# Reshaping an antibody interface against a prolamin-like protein

A helical surface rich in alanine and leucine offers an antibody few side chains to hydrogen-bond with. This site on a prolamin-like domain-containing protein from Brassiceae posed that problem: how to cover a nonpolar patch while accommodating the polar and charged residues around it.

Target: MERKQIKAMFFILTMIMALVCHHQSEAISFVGRLKCVLDIRSVEGCVDAIKKATKGDSRGLDKQCCDAISGLTNDCLPIIFSGGPAIGLLVKAACTHKFDDVN

Starting antibody Fv: VH: QVQLVQSGAEVKKTGSSVKVSCKASGYDFDLYFMHWVRQAPGQALEWMGHFLIFFGLIKYNDKFKGRVTLTVDRSMSTAYMELSSLRSEDTAMYYCKTSFHVEEYWGQGTMVTVSS VL: DIVMTQSPDSLAVSLGERATINCKSSQSLYDKNEKKDLLTWYQQKPGQPPKLLIYWGPYRASGVPDRFSGSGSGTDFTLTISSLQAEDVAVYYCQNSGLNSKTFGQGTKVEIK

Computed backbone of the complex, before any changes:
Amino acid sequence: MERKQIKAMFFILTMIMALVCHHQSEAISFVGRLKCVLDIRSVEGCVDAIKKATKGDSRGLDKQCCDAISGLTNDCLPIIFSGGPAIGLLVKAACTHKFDDVN
Amino acid sequence: QVQLVQSGAEVKKTGSSVKVSCKASGYDFDLYFMHWVRQAPGQALEWMGHFLIFFGLIKYNDKFKGRVTLTVDRSMSTAYMELSSLRSEDTAMYYCKTSFHVEEYWGQGTMVTVSS
Amino acid sequence: DIVMTQSPDSLAVSLGERATINCKSSQSLYDKNEKKDLLTWYQQKPGQPPKLLIYWGPYRASGVPDRFSGSGSGTDFTLTISSLQAEDVAVYYCQNSGLNSKTFGQGTKVEIK
Repeated sequence: MERKQIKAMFFILTMIMALVCHHQSEAISFVGRLKCVLDIRSVEGCVDAIKKATKGDSRGLDKQCCDAISGLTNDCLPIIFSGGPAIGLLVKAACTHKFDDVN
Repeated sequence: QVQLVQSGAEVKKTGSSVKVSCKASGYDFDLYFMHWVRQAPGQALEWMGHFLIFFGLIKYNDKFKGRVTLTVDRSMSTAYMELSSLRSEDTAMYYCKTSFHVEEYWGQGTMVTVSS
Repeated sequence: DIVMTQSPDSLAVSLGERATINCKSSQSLYDKNEKKDLLTWYQQKPGQPPKLLIYWGPYRASGVPDRFSGSGSGTDFTLTISSLQAEDVAVYYCQNSGLNSKTFGQGTKVEIK
């Protein structure tokens, strides 16, 4: 292996490592966002309940769906709720109204 | 700017009913809670109930169960509180309050005086 | 219902001195989902509706001067006015600000000594 080929190989490897680190950072953000969606999709009927709730119909929000919704972080709200994060806060409030006997 | 304008003062007899209105402007009425709070002269504030307007969900303070009815007219951006079977101890200032998250705004109050 | 108890019922404080108001709830006001105490403080001057001062335990509402601070957690809460001004003469209420029950304390009247 010539010295020029060795230097070129180290340069390429360094560039690949930089791309992998950048891709890992995007993958971590993507996994966090995917977790928001999967937490909701894992609950029977919760996706449909949320679609109706975004339009002002809270009747499909059952206990299990509301437990999942109440656990959503603020970063999850714009991902889950097409009406924006304000609608997400309202849906969380509806869940508390329906299923929180103390407060 | 956000504004809540309540109906004028009322003088009522015991056993009758009163309906106080609260007209909202300057914000999206459907996206906010509407609360009703009263205060008897020289006394503490007392929460009566709230209306989560977007979903049509209503919660009442159990103290008033059966006597308070909260309604809204979305087309007029107006909330109503009706208190039935009035007693002298219902003499108070009645406030509407709108809220969303950490924002809130109060109406000017409606004095209701109940006499026999 | 959650009972909210304030102390003292009235308080006379010299201008520029510290005023301290305590509020105790019969049950914890901590919300596990929001990770915050659902406690609110109001100021009410004669002939006016209440004005929001402090929400969710320690957070000052917009436009509230730095001399107002909230502290405490769970069942025991404190409103502090670090340097009383003439315009701070009012009745102060704590409130359980939960969505399904919203009880107020009996109020604390603050006067200038």

All structures and binding outcomes here were predicted by computer, not measured. Numbering is sequential along each chain; antibody residues are marked VH or VL, and unmarked residues are the target's.

Initially, VH Phe54 and Phe55 lay between Gly56 and Leu90, VH Leu57 touched Ala94 and His97, and VL Glu34 formed a salt bridge with Lys92. Each round began from the reference, the best design so far.

## Round 1: VH L57Y and I58A

VH L57Y with I58A was predicted to bind far worse. VH Tyr57 kept the leucine's contacts, reached Lys98 and hydrogen-bonded to Ser58, while VH position 58 still only grazed His97. VH Phe54 lost Thr54, but the contacts hardly explained so large a drop.

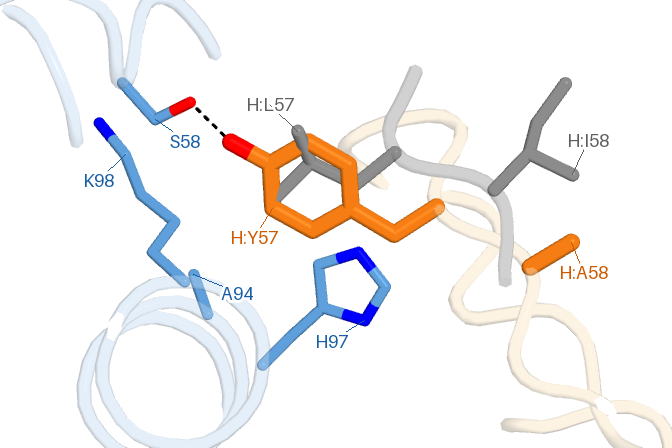
VH L57Y and I58A near Ser58, Ala94, His97 and Lys98, with old side chains gray, new ones orange and target residues blue. Here and below, any dashes link polar atoms that lie close in one sampled model; the text goes by what most predictions agree on, which may be fewer bonds.

## Round 2: VL N33H and N100H

VL N33H with N100H ranked worse. VL His33 added a hydrogen bond to the Ser70 backbone. VL His100 kept the asparagine's backbone bond to Thr96 but traded the one to Asp100 for packing, possibly a poor exchange.

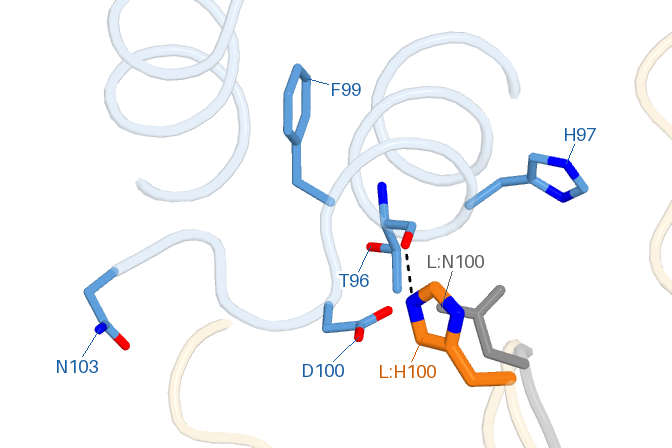
VL N100H beside Thr96, His97 and Asp100.

## Round 3: VH F100M and VL N96Q

Combining VH F100M and VL N96Q came out behind in the prediction. The phenylalanine had covered Ala86, Leu89 and Leu90; methionine retained only Leu90. Reduced nonpolar coverage was a plausible cause, although VL Gln96, newly brushing Asn103, could have contributed.

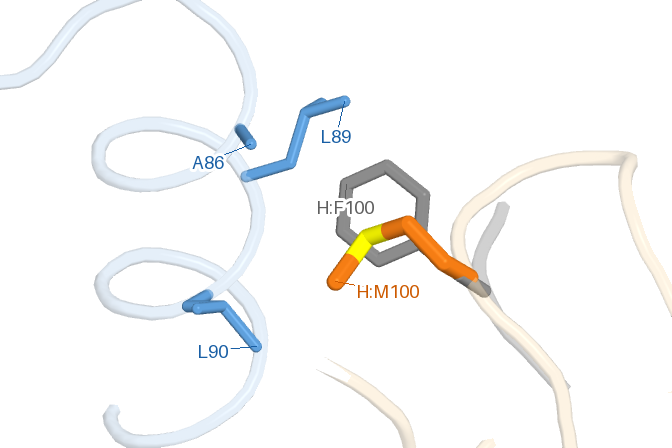
VH F100M with Ala86, Leu89 and Leu90.

## Round 4: VH L31D and F54I

VH L31D with F54I ranked far worse. VH Phe54 had spanned Thr54, Lys55, Gly56, Ile87 and Leu90, whereas isoleucine met only Leu90. VH Asp31 scarcely reached Leu90, where leucine had rested. Thinning both contacts together may have outweighed a new hydrogen bond from VH His50 to His97.

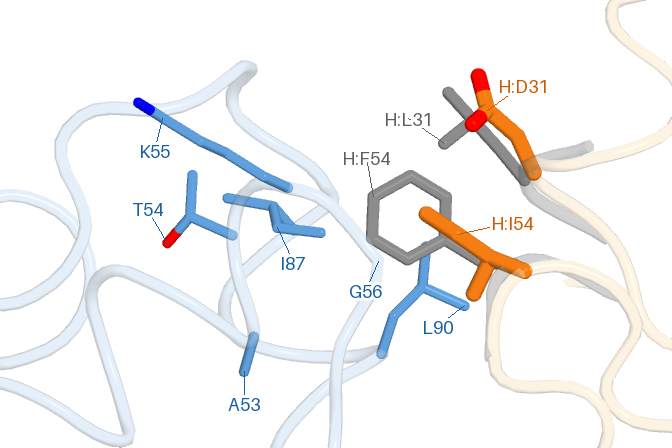
VH F54I and L31D near Gly56, Ile87 and Leu90.

## Round 5: VH Y32L and VL G98R

VH Y32L with VL G98R was predicted to bind better and became the reference. Where glycine had made no lasting contact, VL Arg98 formed a salt bridge with Asp100; VH position 32 stayed off the target. Elsewhere, VH His50 bonded to His97 and VH Phe33 gained Leu90, while VH Leu52 lost Ala94 and VH Phe100 lost Leu89. The charge pair seemed the likeliest benefit, but neither change was tried alone.

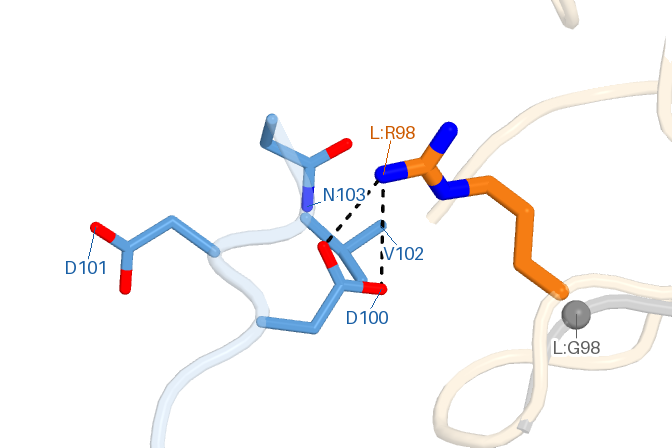
VL G98R beside Asp100 and Val102.

## Round 6: VH F33I and L52I

VH F33I with L52I came out ahead in the prediction, and both were carried forward. VH Ile33 kept Leu90 but gave up Ala93, while VH Ile52 met Ala93 and His97 as leucine had. VH Phe100 lost Ala86. The contacts did not explain the gain; perhaps the β-branched side chains fitted the loops better.

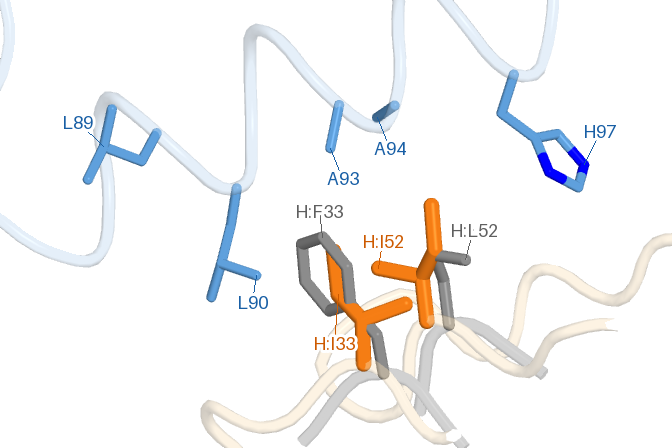
VH L52I and F33I near Leu90, Ala93 and His97.

## Round 7: VH I52L and F54G

VH I52L with F54G ranked worse than the new reference. The restored leucine touched Ala94 instead of His97. Glycine, lacking a side chain, reduced the ring's broad contact to a faint touch on Gly56, and VH Leu31 lost Leu90. Either the lost packing or the reversion could have been responsible.

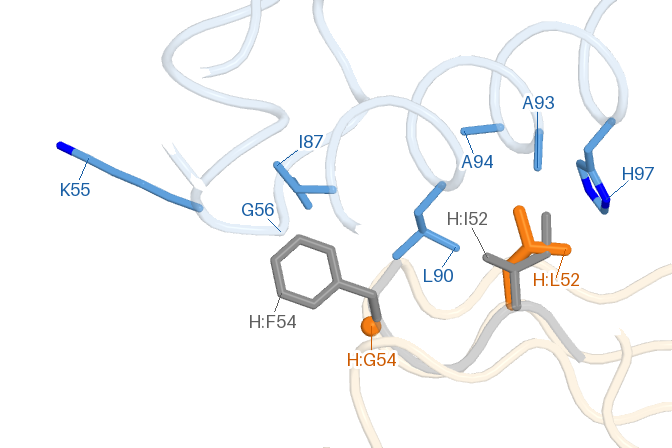
VH I52L and F54G with Gly56, Leu90, Ala94 and His97.

## Round 8: VH L31D and F54L

VH L31D with F54L ranked about level, so the reference stood. VH Leu54 kept only Gly56 and Leu90 of the ring's partners, and VH Asp31 stayed against Leu90. This retained packing might explain the contrast with round 4, though the reference also differed.

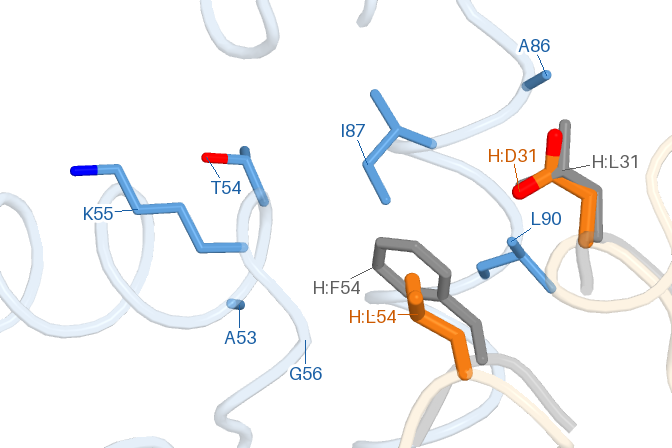
VH F54L and L31D near Gly56, Ile87 and Leu90.

## Round 9: VL L99H and S101Q

VL L99H with S101Q left predicted binding essentially unchanged and was not kept. The leucine had lain against Ala93, Thr96 and His97; histidine merely skimmed Asp100, and VL position 101 remained out of contact. Several neighbouring contacts also loosened, suggesting some latitude at this edge.

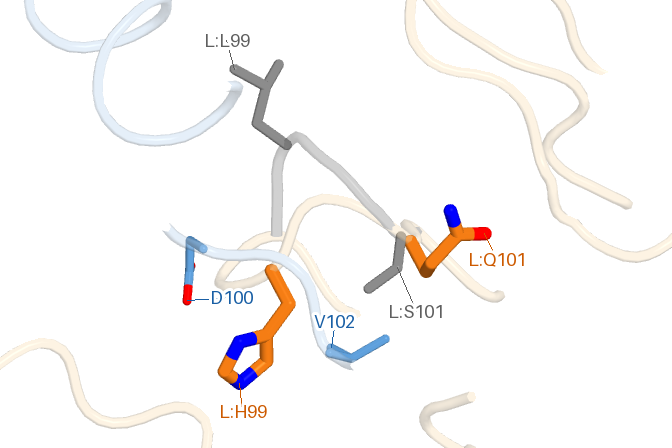
VL L99H and S101Q near Asp100 and Val102, with the old binder overlaid on the new pose.

## Round 10: VH F54L and VL E34D

VH F54L with VL E34D came out about even in the prediction, leaving the reference in place. Leucine again narrowed the contact to Gly56 and Leu90, while VH Phe100 regained Ala86. Although shorter than glutamate, VL Asp34 preserved the salt bridge to Lys92.

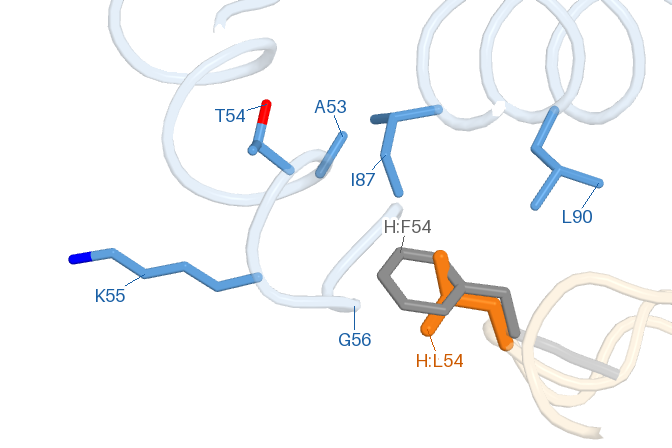
VH F54L beside Gly56, Ile87 and Leu90.

## Round 11: VH I52Q and L57T

VH I52Q with L57T was predicted to bind far worse. The original side chains had together covered Ala93, Ala94, His97 and Lys98. The variant could not be placed reliably, so its contacts were unknown; more polar residues may have suited the alanine surface poorly.

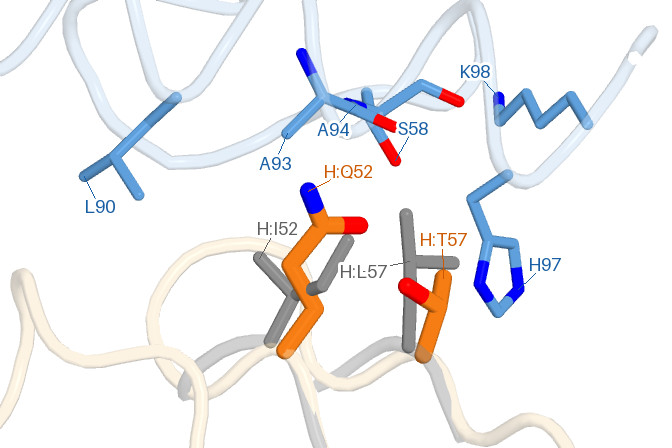
VH I52Q and L57T overlaid on the reference pose, near Ala93, Ala94, His97 and Lys98.

## Round 12: VH H50N and L57E

VH H50N with L57E ranked worse. VH Asn50 kept the hydrogen bond to His97 without the ring's packing. VH Glu57 bonded to Ser58 and paired with Lys98, but left Ala94 and His97. Other losses included the salt bridge from VL Arg98 to Asp100. The new polar contacts apparently did not compensate.

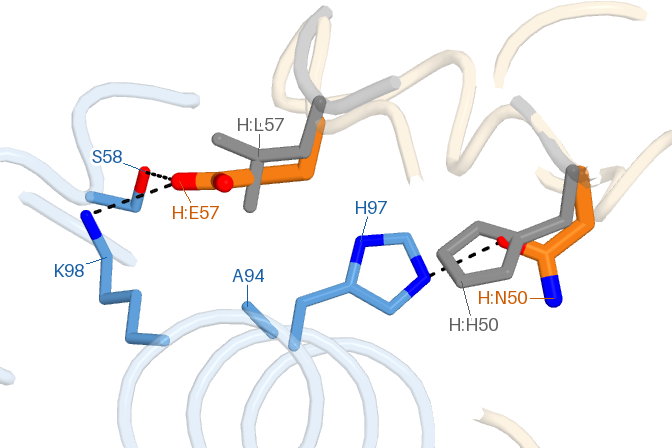
VH L57E and H50N with Ser58, Ala94, His97 and Lys98.

## Round 13: VL E34D and S101N

VL E34D with S101N ranked about the same and was not adopted. This time the aspartate only just reached Lys92, while VL Asn101, like serine, made no stable contact. The Lys92 salt bridge therefore appeared dispensable.

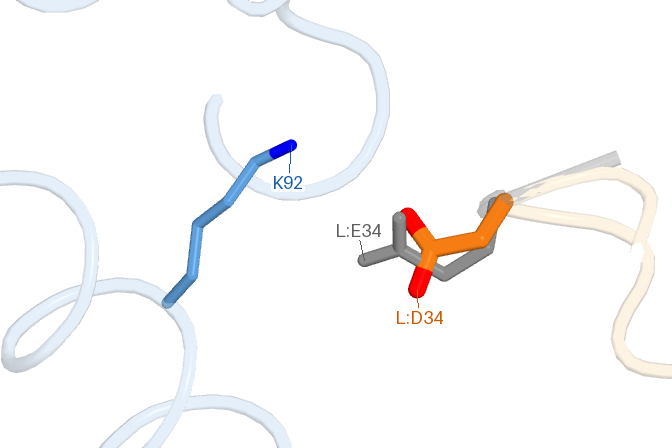
VL E34D beside Lys92.

## Round 14: VH F54I and VL S101N

VH F54I with VL S101N was predicted to bind much like the reference, which stayed. Isoleucine retained only Gly56, VL Asn101 remained off the target, and VL Arg98 lost Val102. The drop in round 4 thus probably depended on the accompanying change or the earlier background.

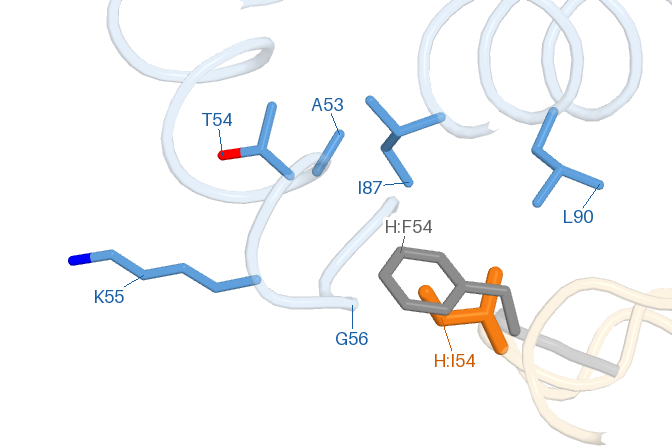
VH F54I near Gly56, Ile87 and Leu90.

## Round 15: VH H101W and VL S101N

Pairing VH H101W with VL S101N made little difference to the ranking, and neither was kept. Tryptophan added Pro85 to the histidine's contact with Leu89, and VL Asn101 brushed Asn103. Wider coverage brought no evident benefit.

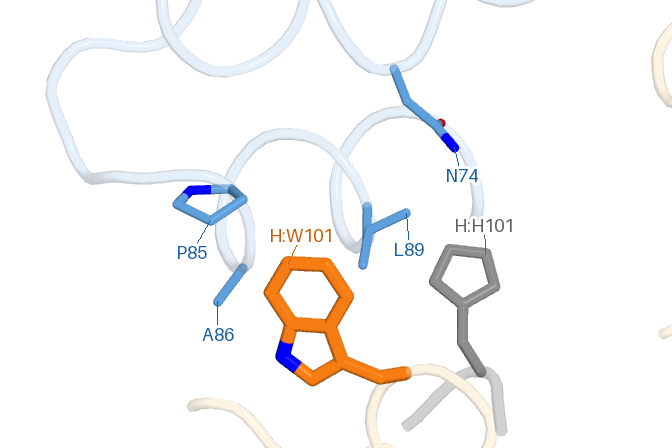
VH H101W beside Pro85 and Leu89.

## Round 16: VH L31W and F54L

VH L31W with F54L finished about level in the prediction and was set aside. Tryptophan extended beyond Leu90 to Ala86 and Ile87, while VH Leu54 again held just Gly56 and Leu90. Since the other VH F54L variants also ranked level, the larger ring seemed to add little.

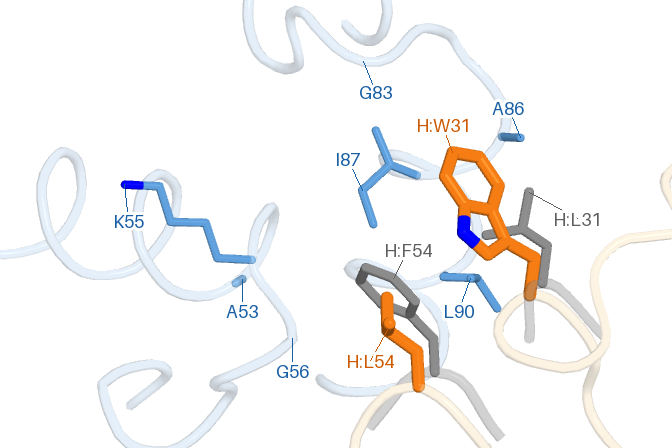
VH F54L and L31W with Gly56, Ala86, Ile87 and Leu90.

## Round 17: VH F55Y and I58Q

VH F55Y with I58Q ranked alongside the reference without replacing it. Tyrosine kept the phenylalanine's contacts with Ala53, Gly56, Ser58, Leu90, Val91 and Ala94, adding Asp57 and a hydrogen bond to the Ala53 backbone. VH position 58 still grazed His97. VH Leu57 lost Lys98 and VL Glu34 lost its salt bridge, perhaps offsetting any gain.

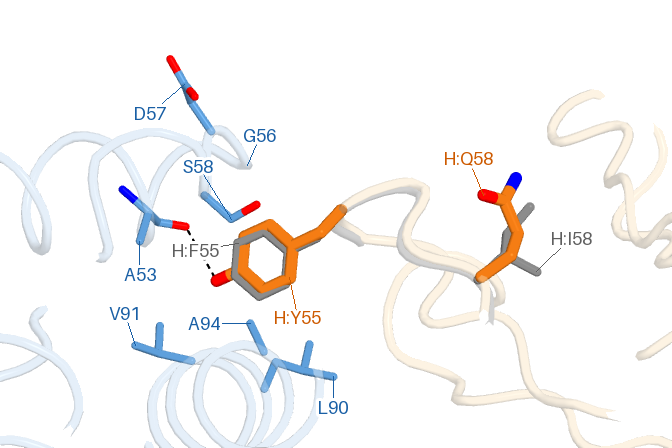
VH F55Y and I58Q with Ala53, Asp57, Leu90 and Ala94.

## The resulting design

The best design came from round 6. It carried VH Y32L, F33I and L52I with VL G98R, had a confidently modelled interface, and was predicted to bind far better than the start.

Final sequence: VH: QVQLVQSGAEVKKTGSSVKVSCKASGYDFDLLIMHWVRQAPGQALEWMGHFIIFFGLIKYNDKFKGRVTLTVDRSMSTAYMELSSLRSEDTAMYYCKTSFHVEEYWGQGTMVTVSS VL: DIVMTQSPDSLAVSLGERATINCKSSQSLYDKNEKKDLLTWYQQKPGQPPKLLIYWGPYRASGVPDRFSGSGSGTDFTLTISSLQAEDVAVYYCQNSRLNSKTFGQGTKVEIK

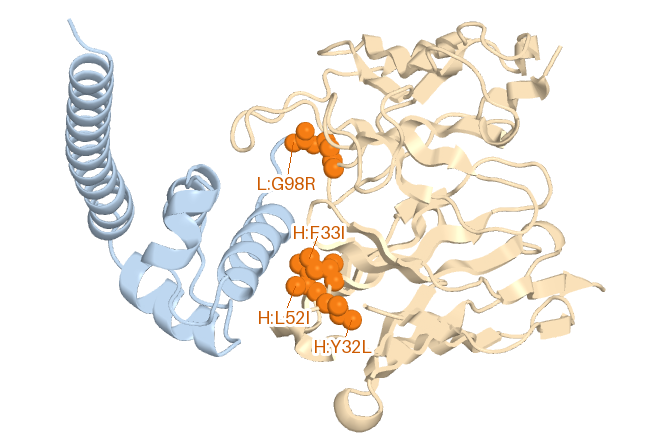
The final complex, with the target pale blue, the binder pale orange and side chains that differ from the start as orange spheres.

## What this target wants

The predictions favored nonpolar cover over Leu90, Ala93 and Ala94: isoleucine at VH 33 and 52, leucine at VH 57, and an aromatic ring at VH 55, where nothing else was tried. Around this core, the best design placed VH His50 against His97 and VL Arg98 against Asp100. Because changes came in pairs, individual contributions remained inferences.

In the improved background, VH 54 accepted phenylalanine, leucine or isoleucine, and VH 31, VH 101, VL 34 and VL 99 tolerated substitution. The predictions disfavored pairs that put polar residues at VH 52 or 57, glycine at VH 54, methionine at VH 100, or histidines at VL 33 and 100. On balance, they favored preserving the nonpolar core and complementing the target's acidic loop over adding hydrogen bonds or bulk.